Scientist: The target is a DNA-binding protein from Bacteroidales, and the site mixes aromatic rings, charged side chains and a strand edge with backbone groups open to hydrogen bonding. How does a 72-residue minibinder cover the greasy parts while satisfying the polar ones?

The target sequence is MNGIGWITVAEAARLCGTDELRITLWMNGNHIAYARFDGILMIDGASLAALFSRNRVATIYEDVAQQRGKPGRPGRLRRLLDTPLDTFGLSQRIVRACRELGVFTVEHLLVHLRRFRFSRLYCVRNFGSGSAAETLRRLRQDGLTDSGSPRDFKVLYP

The starting binder is PDENGIQKVIVRVRGKRFLVTINYRAELMKITDLDSKKGFTISVSAGEPGKTYEQYEELARSLIRMYLKLKQ

A model of the two together, with the target as the first chain:
Amino acid sequence: MNGIGWITVAEAARLCGTDELRITLWMNGNHIAYARFDGILMIDGASLAALFSRNRVATIYEDVAQQRGKPGRPGRLRRLLDTPLDTFGLSQRIVRACRELGVFTVEHLLVHLRRFRFSRLYCVRNFGSGSAAETLRRLRQDGLTDSGSPRDFKVLYP
Amino acid sequence: PDENGIQKVIVRVRGKRFLVTINYRAELMKITDLDSKKGFTISVSAGEPGKTYEQYEELARSLIRMYLKLKQ
């Protein structure tokens, strides 16, 4: 993939061992650089290679590809997203504050933080900046943050 | 970049001039072939947040090289 230049969506799919729908989801999520040239969508091969070299994103796409090839078995990302917060390694103070707001799983927490950041959690008793920092550190340990913000998995779950 | 997060620079490749317009807020770049008789402008997605000017320039030069190769 490195040094292949600009390629079509079909070529990107073949190189990645996936279908064009997956490549299009990556385009719509702004995970790879692309341009329309003469009515044809072209992918920057260097950005595609970089996407595969990043551990965080490669893990996500590997899990989705495994689910497509093995129906009925959830991948590592889906299992991680379904993890109850009380088993995720967060302090009980954080878990209780999240429960008060109806945030019970890792996925709930990511969606909540994307929409509200910590503005609502700061309204819960005993939840302050230290708890927010601990929450972000824990999410980072599993690759669930980007530059201190919760990751957007919309491209992976249309 | 100006007050709207837009930066314009001229990039020369193989003696030809291209206007590269970077919109940092939209994470998009436009490339205009200034020496083309018909004009050519295309929008290019950044493919990640927070690209630096140097990263945008590298992406622009990569696309321009493909464009010039296809014109031959």

Colleague: Every structure and outcome here is computed, and none rests on a binding measurement. At the start, binder Ser45 pairs its backbone with target Tyr34, while a binder helix lies across target Trp6 and Phe37. Each variant is compared with the reference, the best binder so far.

Scientist: What does Asn4Lys + Gln7Arg + Ser43Asn + Ser45Tyr do?

Colleague: It comes out ahead in the prediction and becomes the reference. Binder Tyr45 keeps serine's contacts with target Tyr34 and also reaches target Leu101 and Arg120. Binder Asn43 pairs its backbone with target Arg36, which serine only grazed. Binder Ala46 gains a hydrogen bond to target Arg120, while binder Gly47 loses one to target Asn30. Positions 4 and 7 make no lasting contact, so the changes at 43 and 45 are the likelier contributors, though neither is isolated.

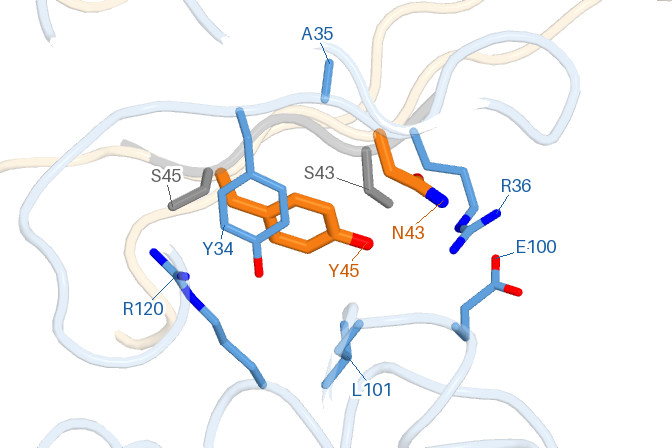
Ser45Tyr + Ser43Asn near target Tyr34, Arg36, Leu101 and Arg120, with the old binder overlaid on the new pose, old side chains gray, new ones orange and target residues blue. The close-ups each come from a single predicted structure, whose polar contacts are dashed; the text follows the consensus of the predictions, so the two can differ.

Scientist: What about Glu48Asp + Leu59Lys?

Colleague: Computed binding goes down sharply, and no reliable pose emerges. In the reference, binder Leu59 rests against target Trp6, Ala33 and Asp44, and binder Glu48 forms a salt bridge with target Arg54. Partly burying a lysine could be costly, and the shorter acid may contribute.

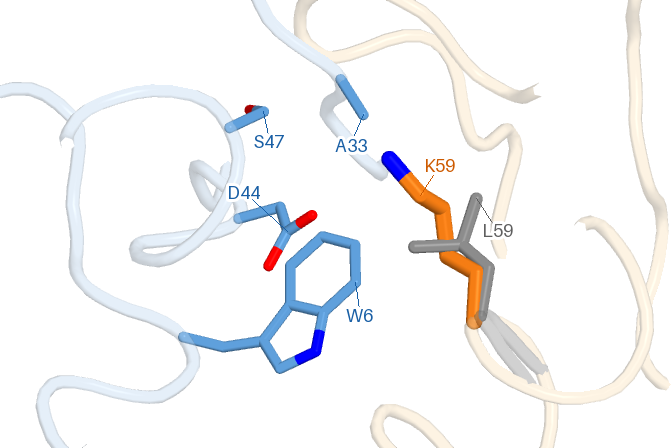
Leu59Lys overlaid on the earlier pose, beside target Trp6, Ala33 and Asp44.

Scientist: And Ala26Glu + Leu70Phe?

Colleague: The calculation strongly disfavors it and cannot place the binder with confidence. Binder Ala26 normally sits against target Ser119 and Arg120, and binder Leu70 against target Phe37. Both replacements are bulkier, so crowding at either spot is plausible.

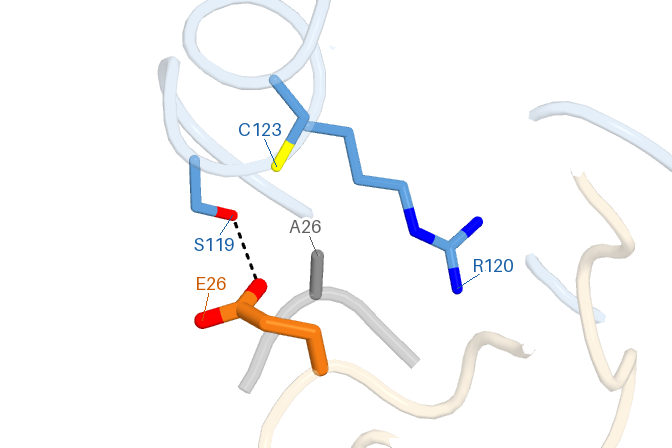
Ala26Glu beside target Ser119, Arg120 and Cys123.

Scientist: How does Glu27Leu + Phe40Pro + Tyr45Val + Ala46Val fare?

Colleague: It comes out far behind in the prediction, with its docking uncertain. Leucine cannot form binder Glu27's salt bridge with target Arg115, and valine lacks binder Tyr45's reach. Proline also constrains the loop beside target Phe37, and binder Val46 adds bulk near target Arg120. Their shares cannot be separated.

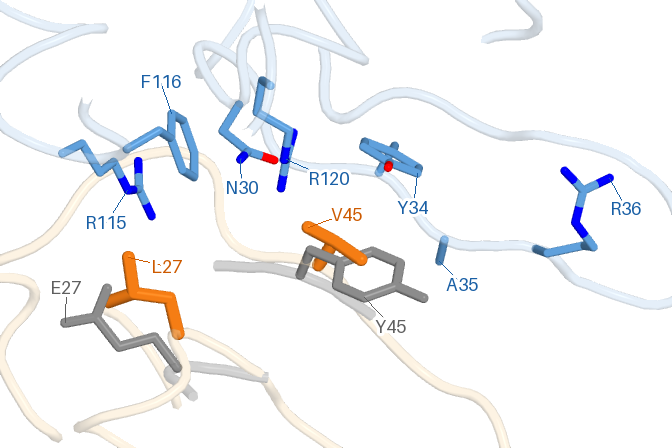
Tyr45Val + Glu27Leu with target Tyr34, Arg115 and Arg120.

Scientist: What happens with Glu48Asp + Pro49Leu?

Colleague: Computed binding goes down. Binder residue 48 trades its salt bridge with target Arg54 for a backbone hydrogen bond with target Asn30. Binder Leu49 meets target Ser47, whereas proline only brushed target Asn30 and Arg115. These gains may not repay the lost charge pair or proline's rigidity.

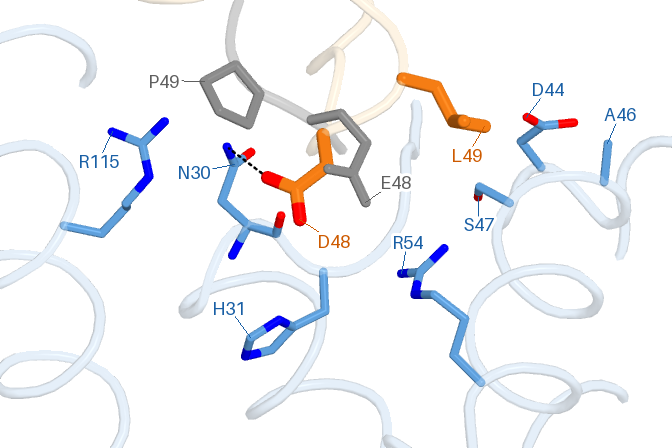
Glu48Asp + Pro49Leu with target Asn30, Ser47 and Arg54.

Scientist: What about Ile42Leu + Ser62Glu?

Colleague: The pair is predicted to destabilize the complex greatly, leaving no trustworthy pose. In the reference, binder Ile42 leans on target Phe37, and binder Ser62 hydrogen-bonds to target Trp6. Leucine suits strands less well than isoleucine, and a long, charged glutamate may fit poorly beside the tryptophan.

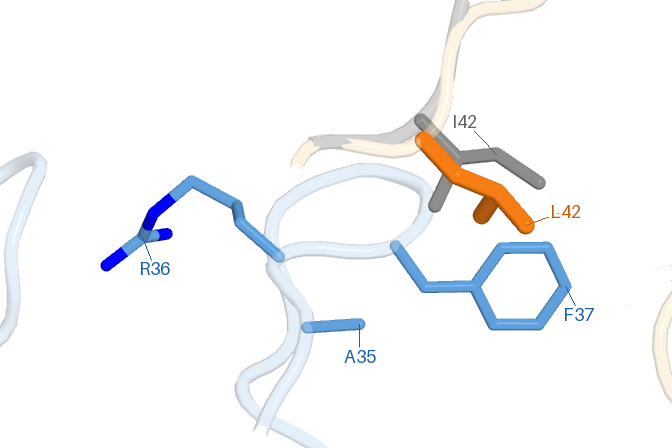
Ile42Leu overlaid on the earlier pose, near target Ala35, Arg36 and Phe37.

Scientist: And Phe40Ser + Glu57Leu?

Colleague: Computed binding goes up a great deal, and both changes join the reference. Binder Ser40 gives up phenylalanine's packing against target Phe37, and position 57 has no persistent target contact either way. Binder Glu48 gains a backbone hydrogen bond to target Asn30, but the contacts hardly explain so large a gain. Effects on the binder's own fold are possible.

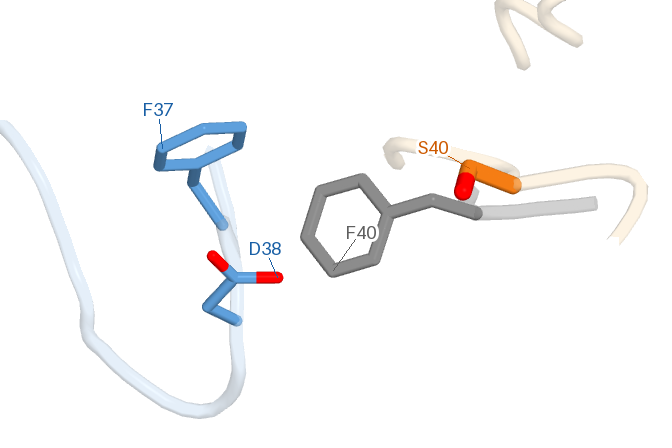
Phe40Ser near target Phe37 and Asp38.

Scientist: What does Leu63Arg + Leu70Phe do?

Colleague: It is heavily disfavored by the calculation, with no settled pose. Binder Leu63 lies against target Trp6 and Ala35, a nonpolar setting that probably suits arginine poorly. Leu70Phe, beside target Phe37, has now appeared in two poor variants, though never alone.

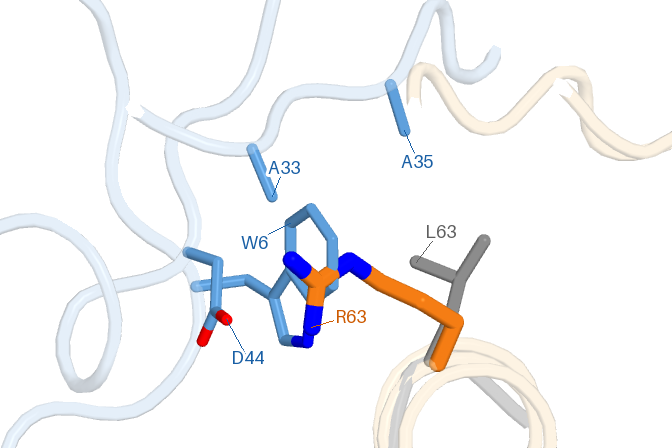
Leu63Arg overlaid on the earlier pose, beside target Trp6 and Ala35.

Scientist: How about Tyr45Trp + Leu70Met?

Colleague: In the prediction it falls far behind. Binder Trp45 keeps tyrosine's partners and adds target Ala35 and Arg36, and binder Met70 still meets target Phe37. However, binder Leu28 loses its packing with target Arg120, and binder Glu48 its bond to target Asn30. The larger ring may shift the binder, gaining contact locally at a cost elsewhere, though methionine could also matter.

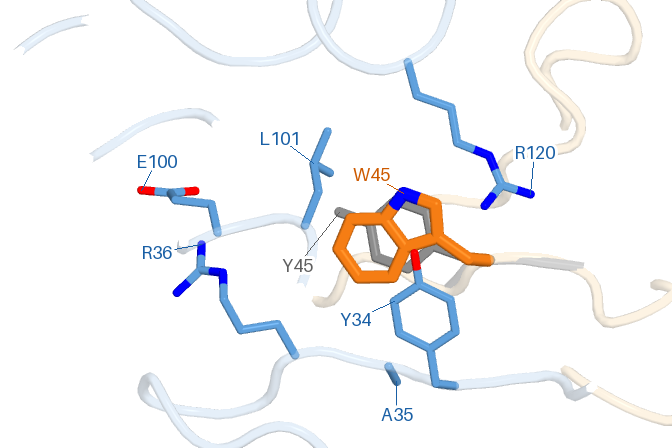
Tyr45Trp among target Tyr34, Ala35, Arg36, Leu101 and Arg120.

Scientist: And Gly47Pro + Glu48Asn?

Colleague: Computed binding drops steeply. Binder Pro47 presses against target Asn30, Ile32 and Ala33, which glycine only skimmed, but residue 48 loses its backbone bond to target Asn30. This loop may need a shape that glycine allows and proline forbids.

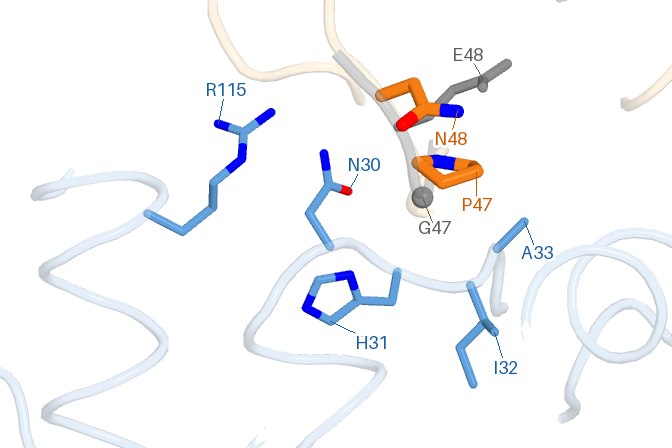
Gly47Pro + Glu48Asn beside target Asn30, Ile32 and Ala33.

Scientist: What happens with Glu27Ile + Glu48Asp?

Colleague: The calculation disfavors it by a wide margin. Binder Ile27 keeps the backbone bond to target Arg120 and touches target Phe116, but the salt bridge with target Arg115 disappears. Binder Asp48 only grazes target Asn30, and binder Leu28 comes off target Arg120. The new nonpolar contact apparently cannot cover these losses.

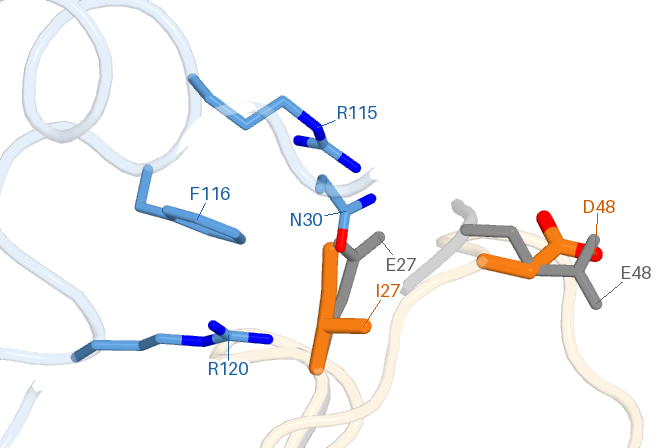
Glu27Ile + Glu48Asp with target Asn30, Arg115, Phe116 and Arg120.

Scientist: What about Asn43Met + Tyr45Val + Ala46Val + Glu48Ile?

Colleague: It comes out far behind, and the prediction offers no dependable pose. In the reference, this stretch makes backbone hydrogen bonds with target Arg36, Tyr34 and Asn30. The new residues could in principle make them too, so the lost tyrosine ring or added branching in the loop may be responsible.

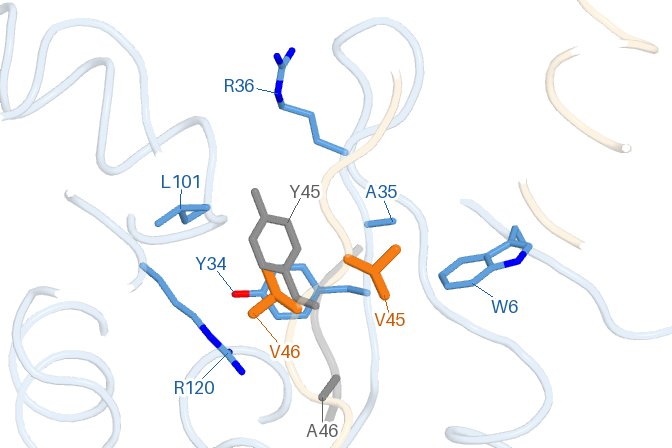
Tyr45Val + Ala46Val near target Tyr34, Leu101 and Arg120.

Scientist: And Asn43Asp + Tyr45Arg?

Colleague: These changes are predicted to destabilize the complex severely, and the binder's placement is unclear. Binder Arg45 would bring positive charge to where tyrosine rests on target Leu101 and Arg120, and binder Asp43 would lie near target Glu100. Like charges could repel at both places.

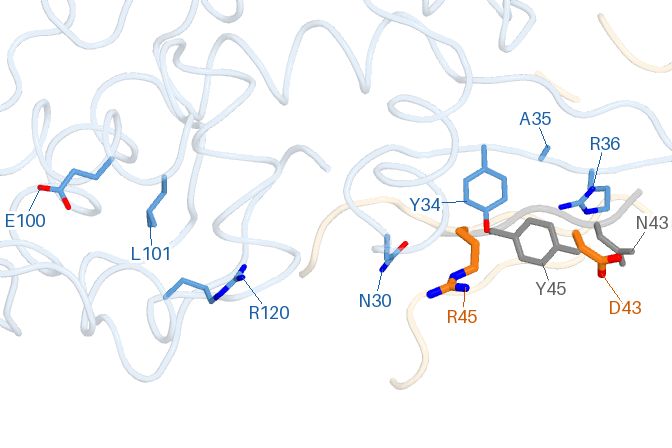
Tyr45Arg + Asn43Asp with target Arg36, Glu100, Leu101 and Arg120.

Scientist: How does Ala26Gly + Glu27Asp fare?

Colleague: Computed binding falls a long way, without a credible pose. Glycine removes the methyl group beside target Ser119 and Arg120 and loosens the backbone. Aspartate keeps the charge but may be too short to reach target Arg115.

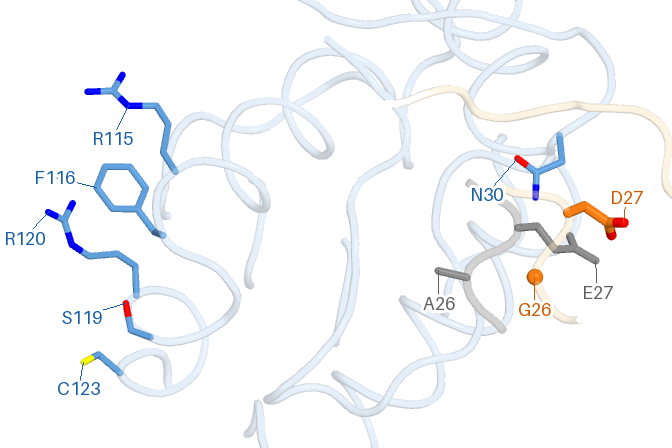
Ala26Gly + Glu27Asp near target Arg115, Ser119 and Arg120.

Scientist: What does Thr32Ile + Leu63Ala do?

Colleague: It is favored by the calculation and becomes the reference. Binder Ala63 touches target Trp6 and Phe37, where leucine touched target Trp6 and Ala35. Binder Ser62 gains a backbone hydrogen bond to target Trp6, and binder Met66 reaches target Met42, although binder Leu59 leaves target Ala33. The smaller side chain may let the helix settle closer. Position 32 makes no lasting target contact, but isoleucine could help by supporting its strand.

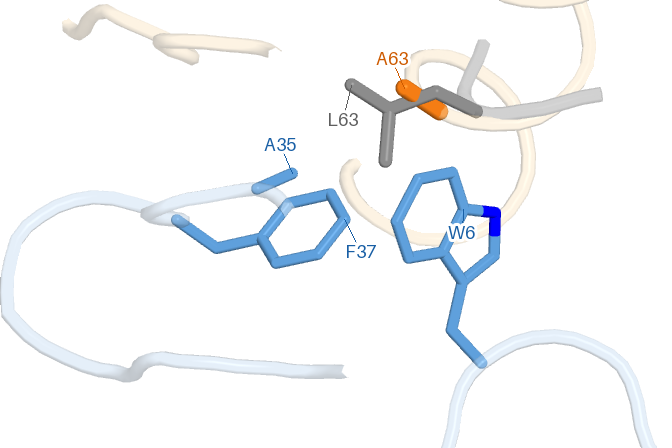
Leu63Ala beside target Trp6, Ala35 and Phe37.

Scientist: How about Glu27Lys + Tyr45Gly + Gly47Pro + Met66Gln?

Colleague: The prediction puts it far behind. Binder Lys27 loses glutamate's links to target Arg115 and Arg120, plausibly through repulsion, and binder Ala26 detaches too. Binder Gly45 retains only the backbone pairing with target Tyr34. Binder Gln66 keeps methionine's partners and binder Pro47 adds packing against target His31, Ile32 and Ala33, evidently without making up the loss.

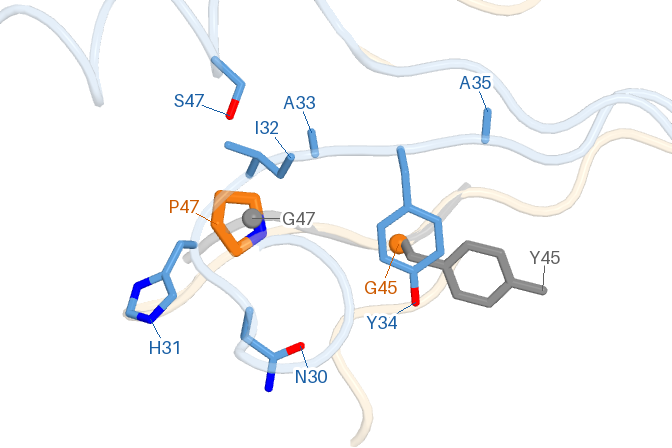
Tyr45Gly + Gly47Pro near target His31, Ile32, Ala33 and Tyr34.

Scientist: And Tyr45Gly + Gly47Pro by themselves?

Colleague: Computed binding again goes down sharply, so this pair is damaging even without the other two changes. The backbone pairing survives, and proline meets target Ile32 and Ala33. But the ring's packing against target Tyr34, Leu101 and Arg120 vanishes, as does binder Asn43's hydrogen bond to target Glu100. Either the missing ring or the stiffened loop could be responsible, or both.

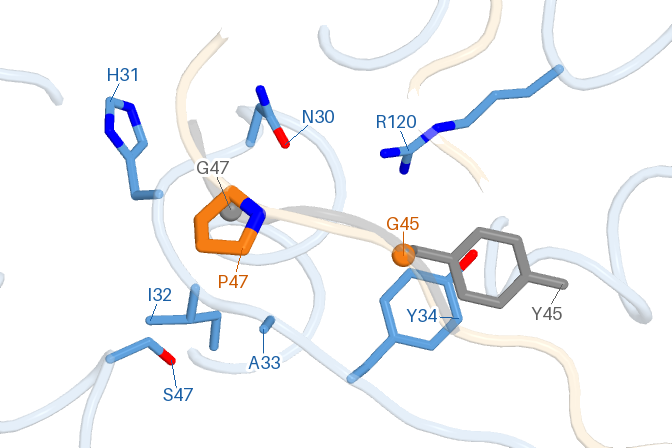
Tyr45Gly + Gly47Pro with target Ile32, Ala33, Tyr34 and Arg120.

Scientist: Which design is best overall?

Colleague: The one carrying Asn4Lys + Gln7Arg + Thr32Ile + Phe40Ser + Ser43Asn + Ser45Tyr + Glu57Leu + Leu63Ala. It comes out far ahead of the start in the prediction, with a confidently modelled interface.

Its sequence is PDEKGIRKVIVRVRGKRFLVTINYRAELMKIIDLDSKKGSTINVYAGEPGKTYEQYLELARSAIRMYLKLKQ

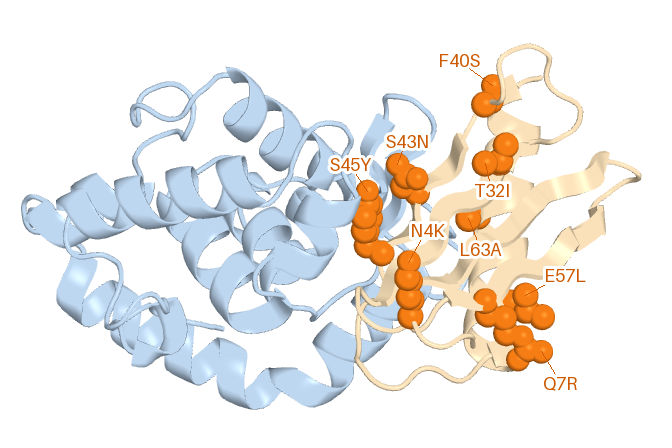
The whole final complex, with the target pale blue, the binder pale orange and side chains that differ from the start as orange spheres.

Scientist: So what does this target want from a binder?

Colleague: The predictions favor three features, inferred from changes that always come in groups. One is a binder strand whose residues 41, 43 and 45 pair their backbones with target Asp38, Arg36 and Tyr34. On it, asparagine at 43 bonds to target Glu100, and tyrosine at 45 spans target Tyr34, Leu101 and Arg120.

Another is a grip on the target's arginines: a small alanine at binder 26 and leucine at 28 against target Arg120, with glutamate at 27 reaching target Arg115.

The third is a mostly nonpolar cover for target Trp6 and Phe37, made of binder Ile42, Leu59, Ala63, Met66, Tyr67 and Leu70, with binder Ser62 supplying hydrogen bonds. A ring at binder 40 appears dispensable.

The calculation disfavors variants that put charge at binder 43, 45, 59, 62 or 63, replace binder Glu27 or Tyr45, enlarge position 70 to phenylalanine, or alter the glycine and glutamate at 47 and 48. Extra packing is best avoided when it displaces existing hydrogen bonds or the salt bridge with target Arg115.